User: Which surface of the target does this minibinder cover? The target is a head-tail adaptor protein from Fusobacterium.

Target sequence: MSTLASRLQNRIEIWRRKKVSTDIGDSFEPVLFKKVWADIIPLSASTSEGQADTQNSKTKFKVIIRKNDILQSDYLIYKEFKLEIEYIIPSFDRKGYTEIYALLIKE

Starting binder: QSPFDRMLARLMRRYKRFLQRRGGNGAGAEHSAEGQQILQDFKQDAAQLGRDFSDMTAEEFYLSYEDYVADMEEQQ

In silico complex, binder last:
Amino acid sequence: MSTLASRLQNRIEIWRRKKVSTDIGDSFEPVLFKKVWADIIPLSASTSEGQADTQNSKTKFKVIIRKNDILQSDYLIYKEFKLEIEYIIPSFDRKGYTEIYALLIKE
Amino acid sequence: QSPFDRMLARLMRRYKRFLQRRGGNGAGAEHSAEGQQILQDFKQDAAQLGRDFSDMTAEEFYLSYEDYVADMEEQQ
């Protein structure tokens, strides 16, 4: 039997954009908000080939972390992968956890 | 049950026995000599299984103990 704790084996970074005012206007600088341990579950790496609008399917992930002050506007770094957050919900299976649904960003 | 799950369960039982010797008082236990040794043993044992937890904090690790206890109580 594996526990939820034993599944949080991946170190990820939560990055946040910080507003910086300059002489020519505002810009946003990415800053590391926090490092957390996570479970990372690929969701639809296959084959909705019947999807009509695009042949550019994005790899989706379910990312489970302990409850945190993560924001929709944050993004995640896992190893070399950058993940854009689609939405964040509290886990219905275990209180004190957050589920993040994210997309792999290609260059 | 994976080798990682077995290893983690052994360390969690070791911590449980340590707390029992303290009369069940968990306050500050994660910072004790035994609490720190269990964390270091976890990092070493995990590394032998190919997992790198070198930057895991005691706070992060011992939240897993609370989850472990809750899981065991729910299955009773």

Expert: It covers the target's N-terminal helix and the neighbouring strands, a patch that includes A5, S6, Q9, W37, Y97 and the positively charged R11, R66 and R94. The binder meets it with helix 1, helix 3 and the loop leading into helix 3. Every structure and binding outcome here is computed, not measured. Each trial changes binder residues in the current lead, which is initially the starting design.

User: Is the binder predicted to be weaker or stronger with F4K?

Expert: Weaker. F4, in helix 1, rests against target S6 and Q9, and with lysine the model finds no reliable binding arrangement. A flexible, charged chain probably cannot replace the ring's broad packing surface. F4 stays.

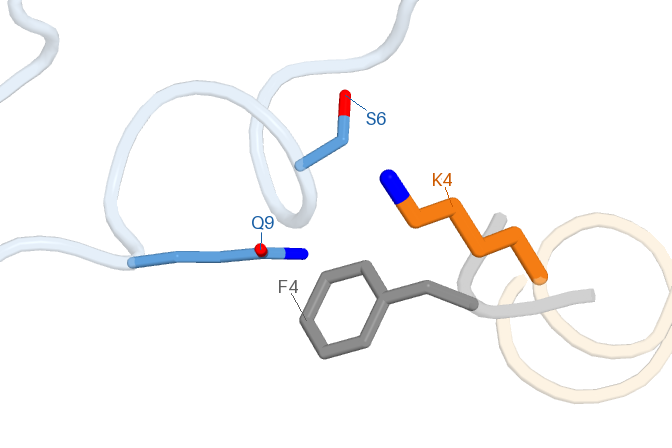
F4K beside target S6 and Q9, with the old side chain gray, the new one orange and target residues blue. In every panel, a dashed line is a polar contact in that particular model; only those that persist from model to model count as bonds in the text.

User: Would you expect D67W to loosen the binder's hold?

Expert: Yes, the predicted hold loosens greatly. D67, in helix 3, forms a salt bridge with target R66, hydrogen-bonds to Y97 and lies against A5 and Y97. The tryptophan variant has no dependable placement. Losing the charge and adding bulk could both contribute, and the substitution is dropped.

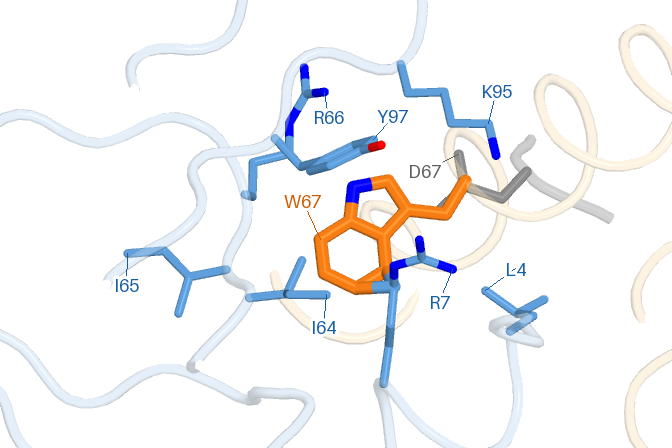
D67W with nearby target residues, including R66, K95 and Y97.

User: Assess whether L8F is likely to gain or lose affinity.

Expert: It is likely to gain a great deal. In helix 1, leucine touches only target S6, whereas phenylalanine covers A5 as well. Small side chains leave a helix surface exposed, so a flat ring plausibly fits well there. Binder D55 also packs against target R11, and binder D67 adds a backbone hydrogen bond with target R94. This becomes the current lead.

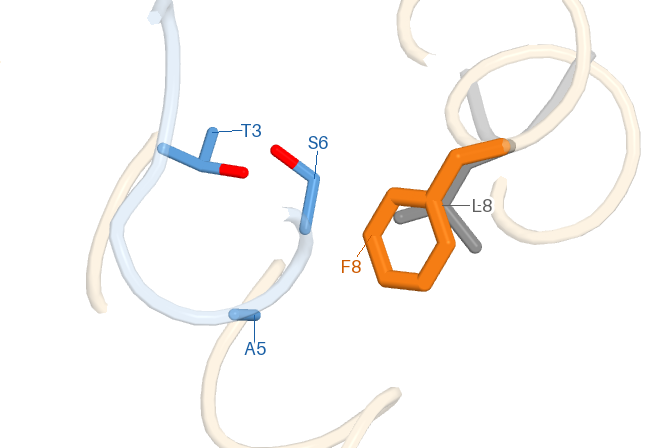
L8F beside target T3, A5 and S6.

User: What's the predicted binding verdict on F53Y?

Expert: Indifferent, with no real change. Either ring at this loop position sits against target Q9 and W37. Tyrosine adds a hydrogen bond to the backbone of target L8, and binder E74 gains a salt bridge with target R94. These may only repay the cost of shedding water. F53 is kept.

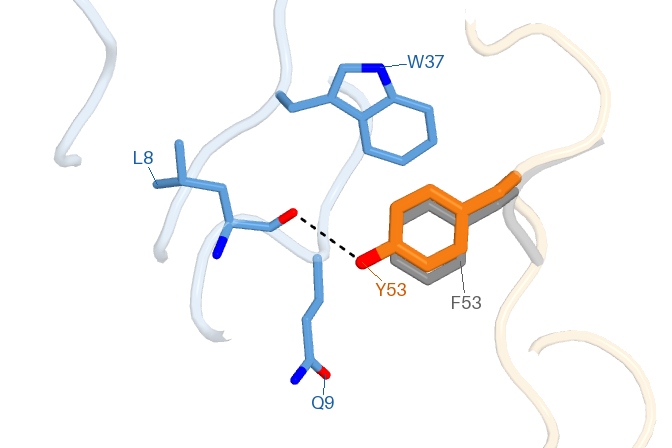
F53Y beside target L8, Q9 and W37.

User: Does E60D come out weaker or stronger?

Expert: Weaker, by prediction. In helix 3, both acids pair with target R11 and both hydrogen-bond to and pack against W37. Binder Y68 loses touch with target T3, but the contacts give no clear explanation. Perhaps the shorter aspartate reaches its partners less comfortably. E60 stays.

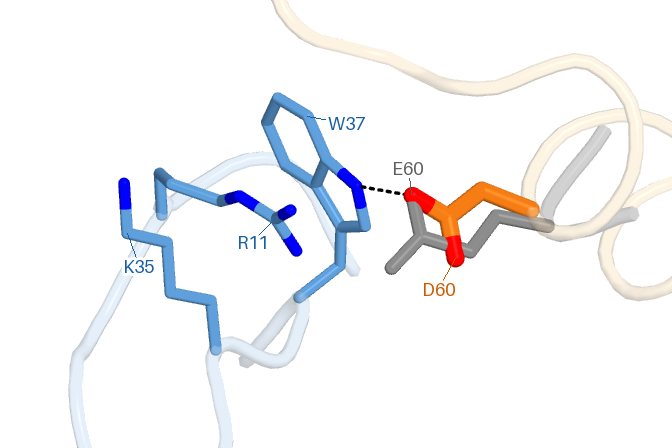
E60D beside target R11, K35 and W37.

User: Should D5F together with D55Y loosen the hold?

Expert: Yes, the modelled hold is far looser. D5 in helix 1 hydrogen-bonds to target S6, and D55 in the loop forms a salt bridge with R11. With aromatic rings replacing both acids, no convincing complex emerges. Either loss could be responsible, and neither substitution is kept.

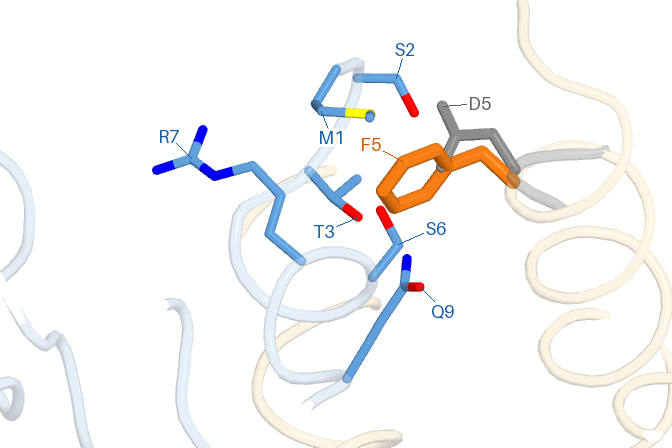
D5F, with the variant laid onto the earlier design's pose, near target S2, S6 and R7.

User: Is F53V with S64E likely to gain or lose affinity?

Expert: Likely to lose much of it. Valine in the loop keeps target W37 but no longer reaches Q9. In helix 3, glutamate trades serine's hydrogen bond to target R66 for salt bridges with R7 and R66, and touches target L8. However, the binder shifts: its F4 moves from target S6 and Q9 to A5, and its D5 lets go of S6. The new charge pairs apparently cannot offset this, though either substitution might cause the shift. Both are discarded.

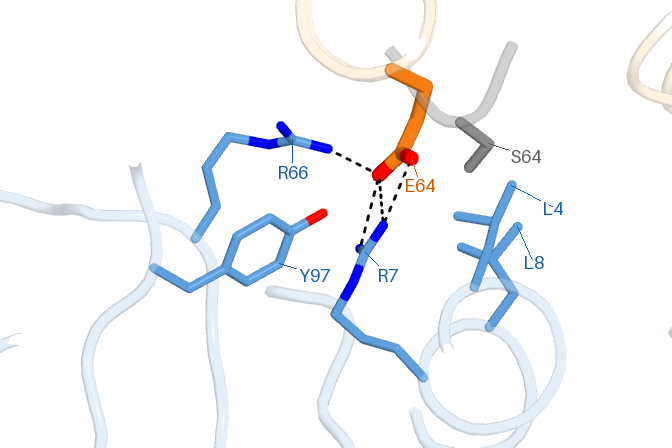
S64E beside target R7, L8 and R66.

User: How does the model judge E60D combined with D67E?

Expert: Unfavorable, with much weaker predicted binding. D60 now lacks the salt bridge to target R11. E67 keeps target R66 and Y97 but loses the packing on A5 and the salt bridge to R94 that D67 makes in the current lead. Binder D71 also loses its bond to the backbone of target A5. The drop exceeds that of E60D alone, suggesting that side-chain length matters at 67 too. Both original acids remain.

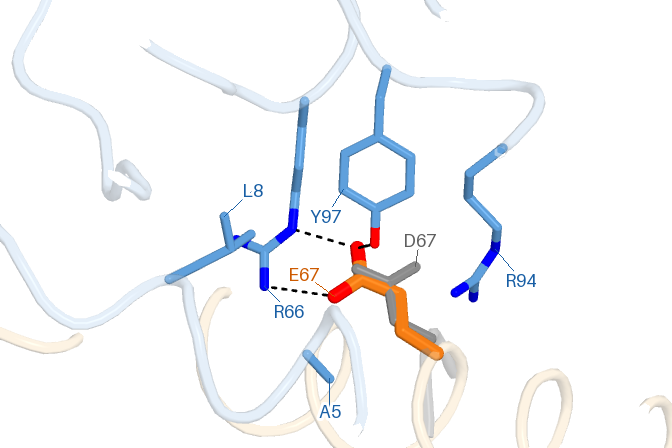
D67E among target A5, R66, R94 and Y97.

User: Weaker or stronger with Y68H?

Expert: Neither, as predicted. Tyrosine in helix 3 leans on target T3, while the smaller histidine only grazes T3 and A5. That packing seems to contribute little. The current lead keeps Y68.

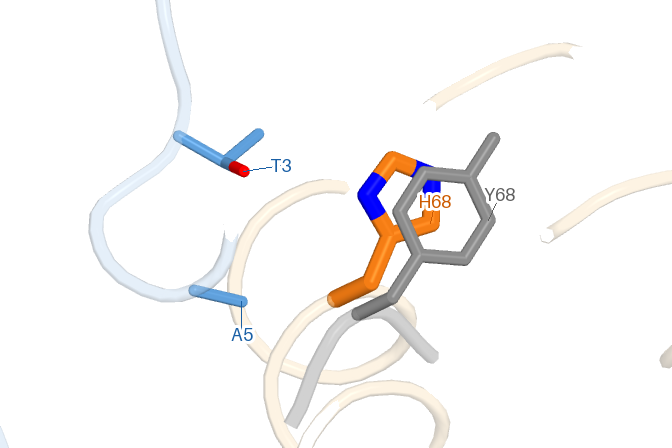
Y68H near target T3 and A5.

User: Would you expect S64A to loosen the hold?

Expert: Yes, it is predicted to loosen. Alanine lacks the hydroxyl that bonds to target R66, and only brushes R66 and A5. Binder R51 gains contacts with target Q9, while binder D55 loses its packing on R11. The missing hydrogen bond is the simplest explanation, and S64 stays.

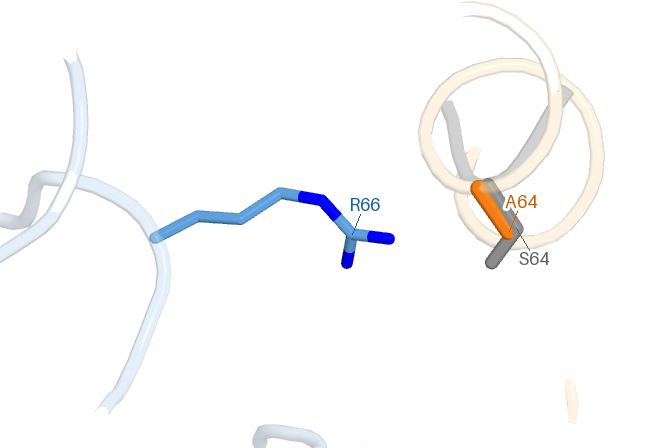
S64A beside target R66.

User: Assess the likely affinity of F8L plus E60F.

Expert: A large loss is likely. F8L removes the ring over target A5 and S6, and E60F removes the acid that engages R11 and W37. The model cannot place this variant with confidence. Leucine at 8 is already predicted to be much poorer, so the share due to E60F is unclear. Neither is adopted.

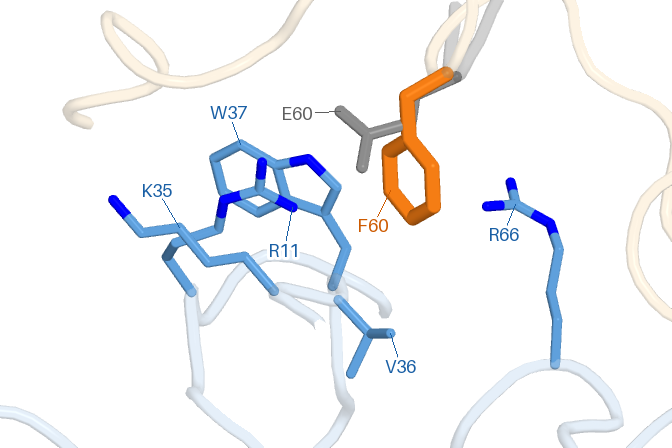
E60F, with the variant laid onto the earlier design's pose, near target R11, K35 and W37.

User: What's the computed verdict on M56N?

Expert: Unfavorable, with weaker binding expected. Methionine in the loop lies against target W37. Asparagine still touches that ring and adds a hydrogen bond to it, while binder R51 gains one to the backbone of target Q9. Even so, the large indole seems better served by a long nonpolar neighbour. M56 stays.

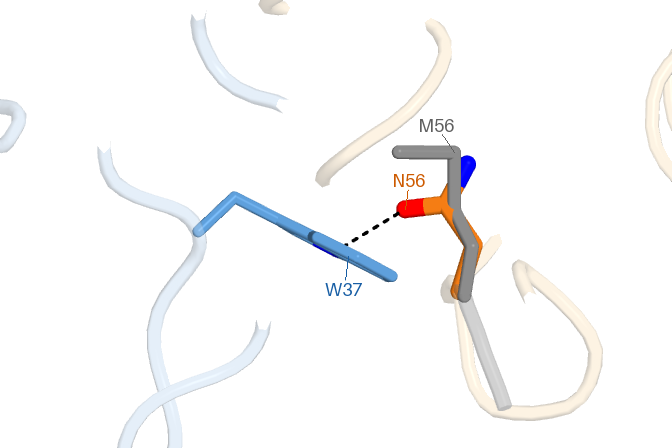
M56N beside target W37.

User: Is the binder weaker or stronger with D5Q and L63W?

Expert: It is modelled as weaker. Q5 contacts target S2 in place of the hydrogen bond to S6, and W63, in helix 3, packs against target R66 as leucine does. Binder F4 loses target S6, and binder D67 loses its backbone bond with R94. The disturbance around S6 may matter, but the two substitutions cannot be separated. Both are dropped.

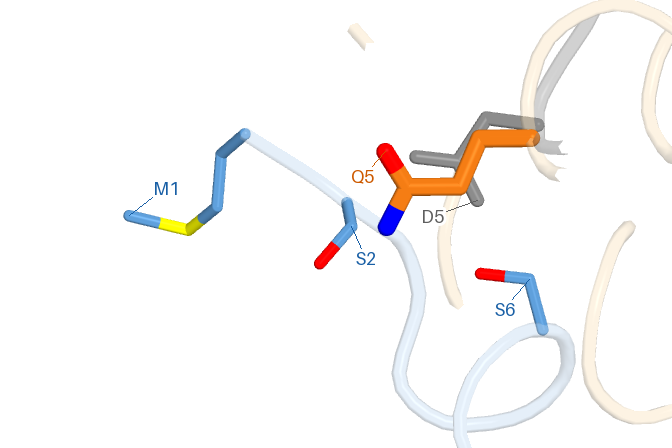
D5Q near target M1, S2 and S6.

User: Do you expect E60V to loosen the hold?

Expert: Yes, the predicted hold loosens sharply, and no trustworthy arrangement remains. Valine can neither pair with target R11 nor hydrogen-bond to W37, and it suits a helix less well. Alongside the milder loss with aspartate, this suggests that charge matters most here and reach also counts. E60 is retained.

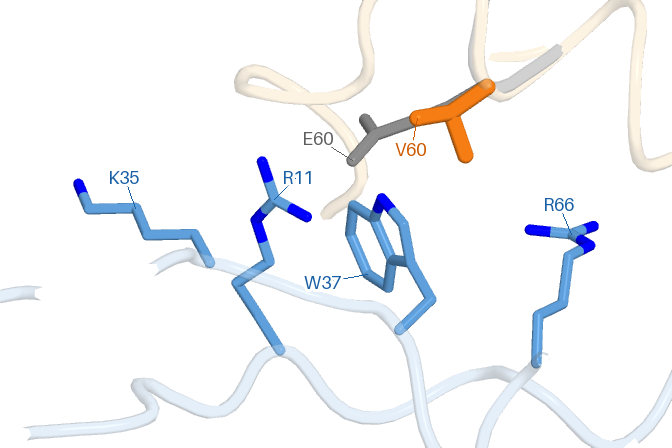
E60V, with the variant laid onto the earlier design's pose, near target R11, K35 and W37.

User: Is F8I likely to gain or lose affinity?

Expert: Likely to lose heavily. Phenylalanine spans target A5 and S6, whereas the isoleucine variant finds no convincing fit. Since leucine also falls well short, being hydrophobic seems insufficient, and the ring's reach and flat shape probably matter. F8 stays.

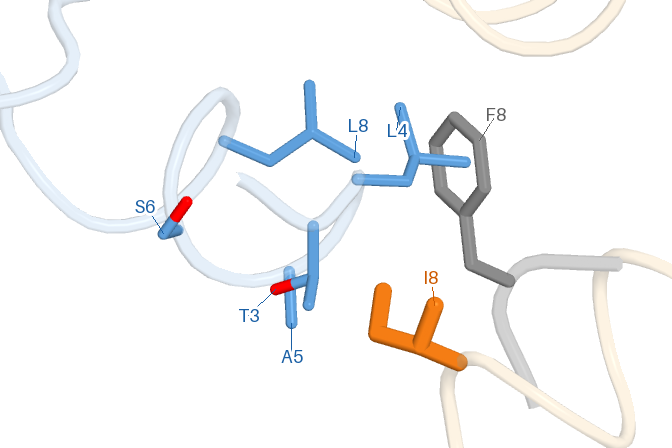
F8I beside the target stretch from T3 to L8, including A5 and S6.

User: What verdict is predicted for F8L with D71L?

Expert: Unfavorable, with far weaker binding. D71, in helix 3, hydrogen-bonds to the backbone of target L4 and A5, touches T3 and pairs with R94. An acid suits the free backbone amides at the start of a helix, which leucine cannot bond to. The model settles on no reliable complex, but the ring at 8 is also gone, so D71L's own cost is unknown. Neither goes forward.

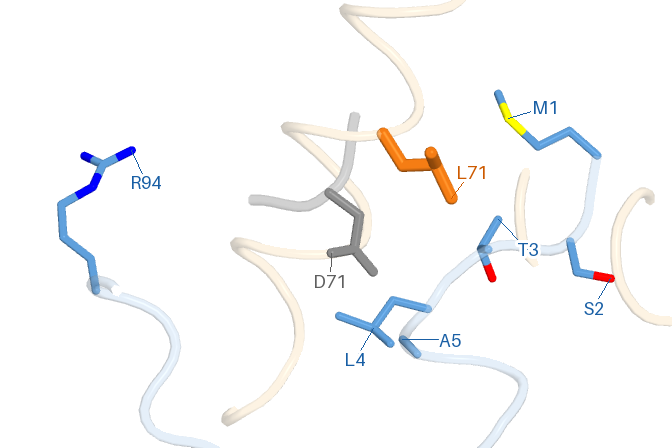
D71L near target T3, L4, A5 and R94.

User: Weaker or stronger with H31N and A70R?

Expert: Stronger, in the prediction. Loop position 31 has no lasting target contact with either residue. In helix 3, A70 hardly reaches target R94, whereas the long arginine hydrogen-bonds to the backbone of K95. Binder D71 takes over the hydrogen bond to target Y97 from D67, which also loses its backbone bond with R94, and binder R51 gains one to the backbone of Q9. R70 is the more plausible contributor, but it is not tested alone. Both enter the current lead.

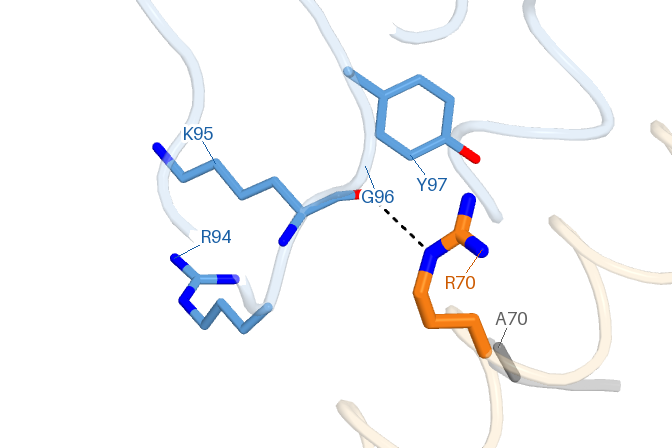
A70R beside target R94, K95, G96 and Y97.

User: Would you expect D55E with E66L to loosen the hold?

Expert: No, the predicted hold is about unchanged. E55 keeps the salt bridge to target R11, packs against it and also reaches K35. Binder position 66, in helix 3, stays clear of the target either way. Binder R51 loses its bond to the backbone of target Q9, and binder D67 its packing on A5, so gains and losses may cancel. The pair is not kept.

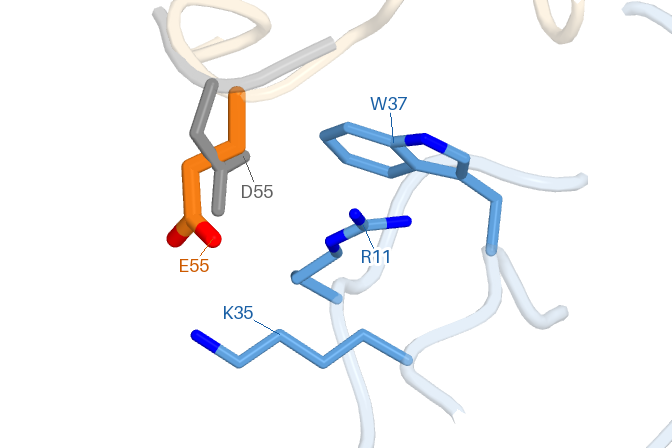
D55E near target R11, K35 and W37.

User: Which design is best overall?

Expert: The one carrying L8F, H31N and A70R. It is predicted to bind far better than the start, with a confidently modelled interface.

Final binder: QSPFDRMFARLMRRYKRFLQRRGGNGAGAENSAEGQQILQDFKQDAAQLGRDFSDMTAEEFYLSYEDYVRDMEEQQ

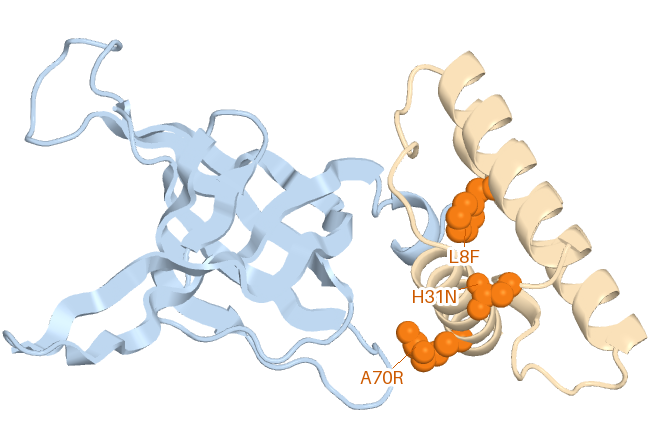
The final complex, with the target pale blue, the binder pale orange and side chains that differ from the start as orange spheres.

User: What does this target want from a binder?

Expert: The predictions favor aromatic rings at binder positions 4 and 8, covering target A5, S6 and Q9. Around target W37, they favor phenylalanine or tyrosine at 53 and methionine at 56. They also favor precisely placed polar groups: glutamate at 60 for target R11 and W37, and serine at 64 and aspartate at 67 for target R66. The acids at 5, 55 and 71 and arginine at 70 look useful, though they are changed only in pairs. Position 68 tolerates histidine.

The changes to avoid are lysine at 4, branched aliphatic residues at 8, a shorter or nonpolar residue at 60, and extra bulk at 67. An added hydrogen bond or salt bridge does not reliably improve predicted binding, especially when existing packing is disturbed.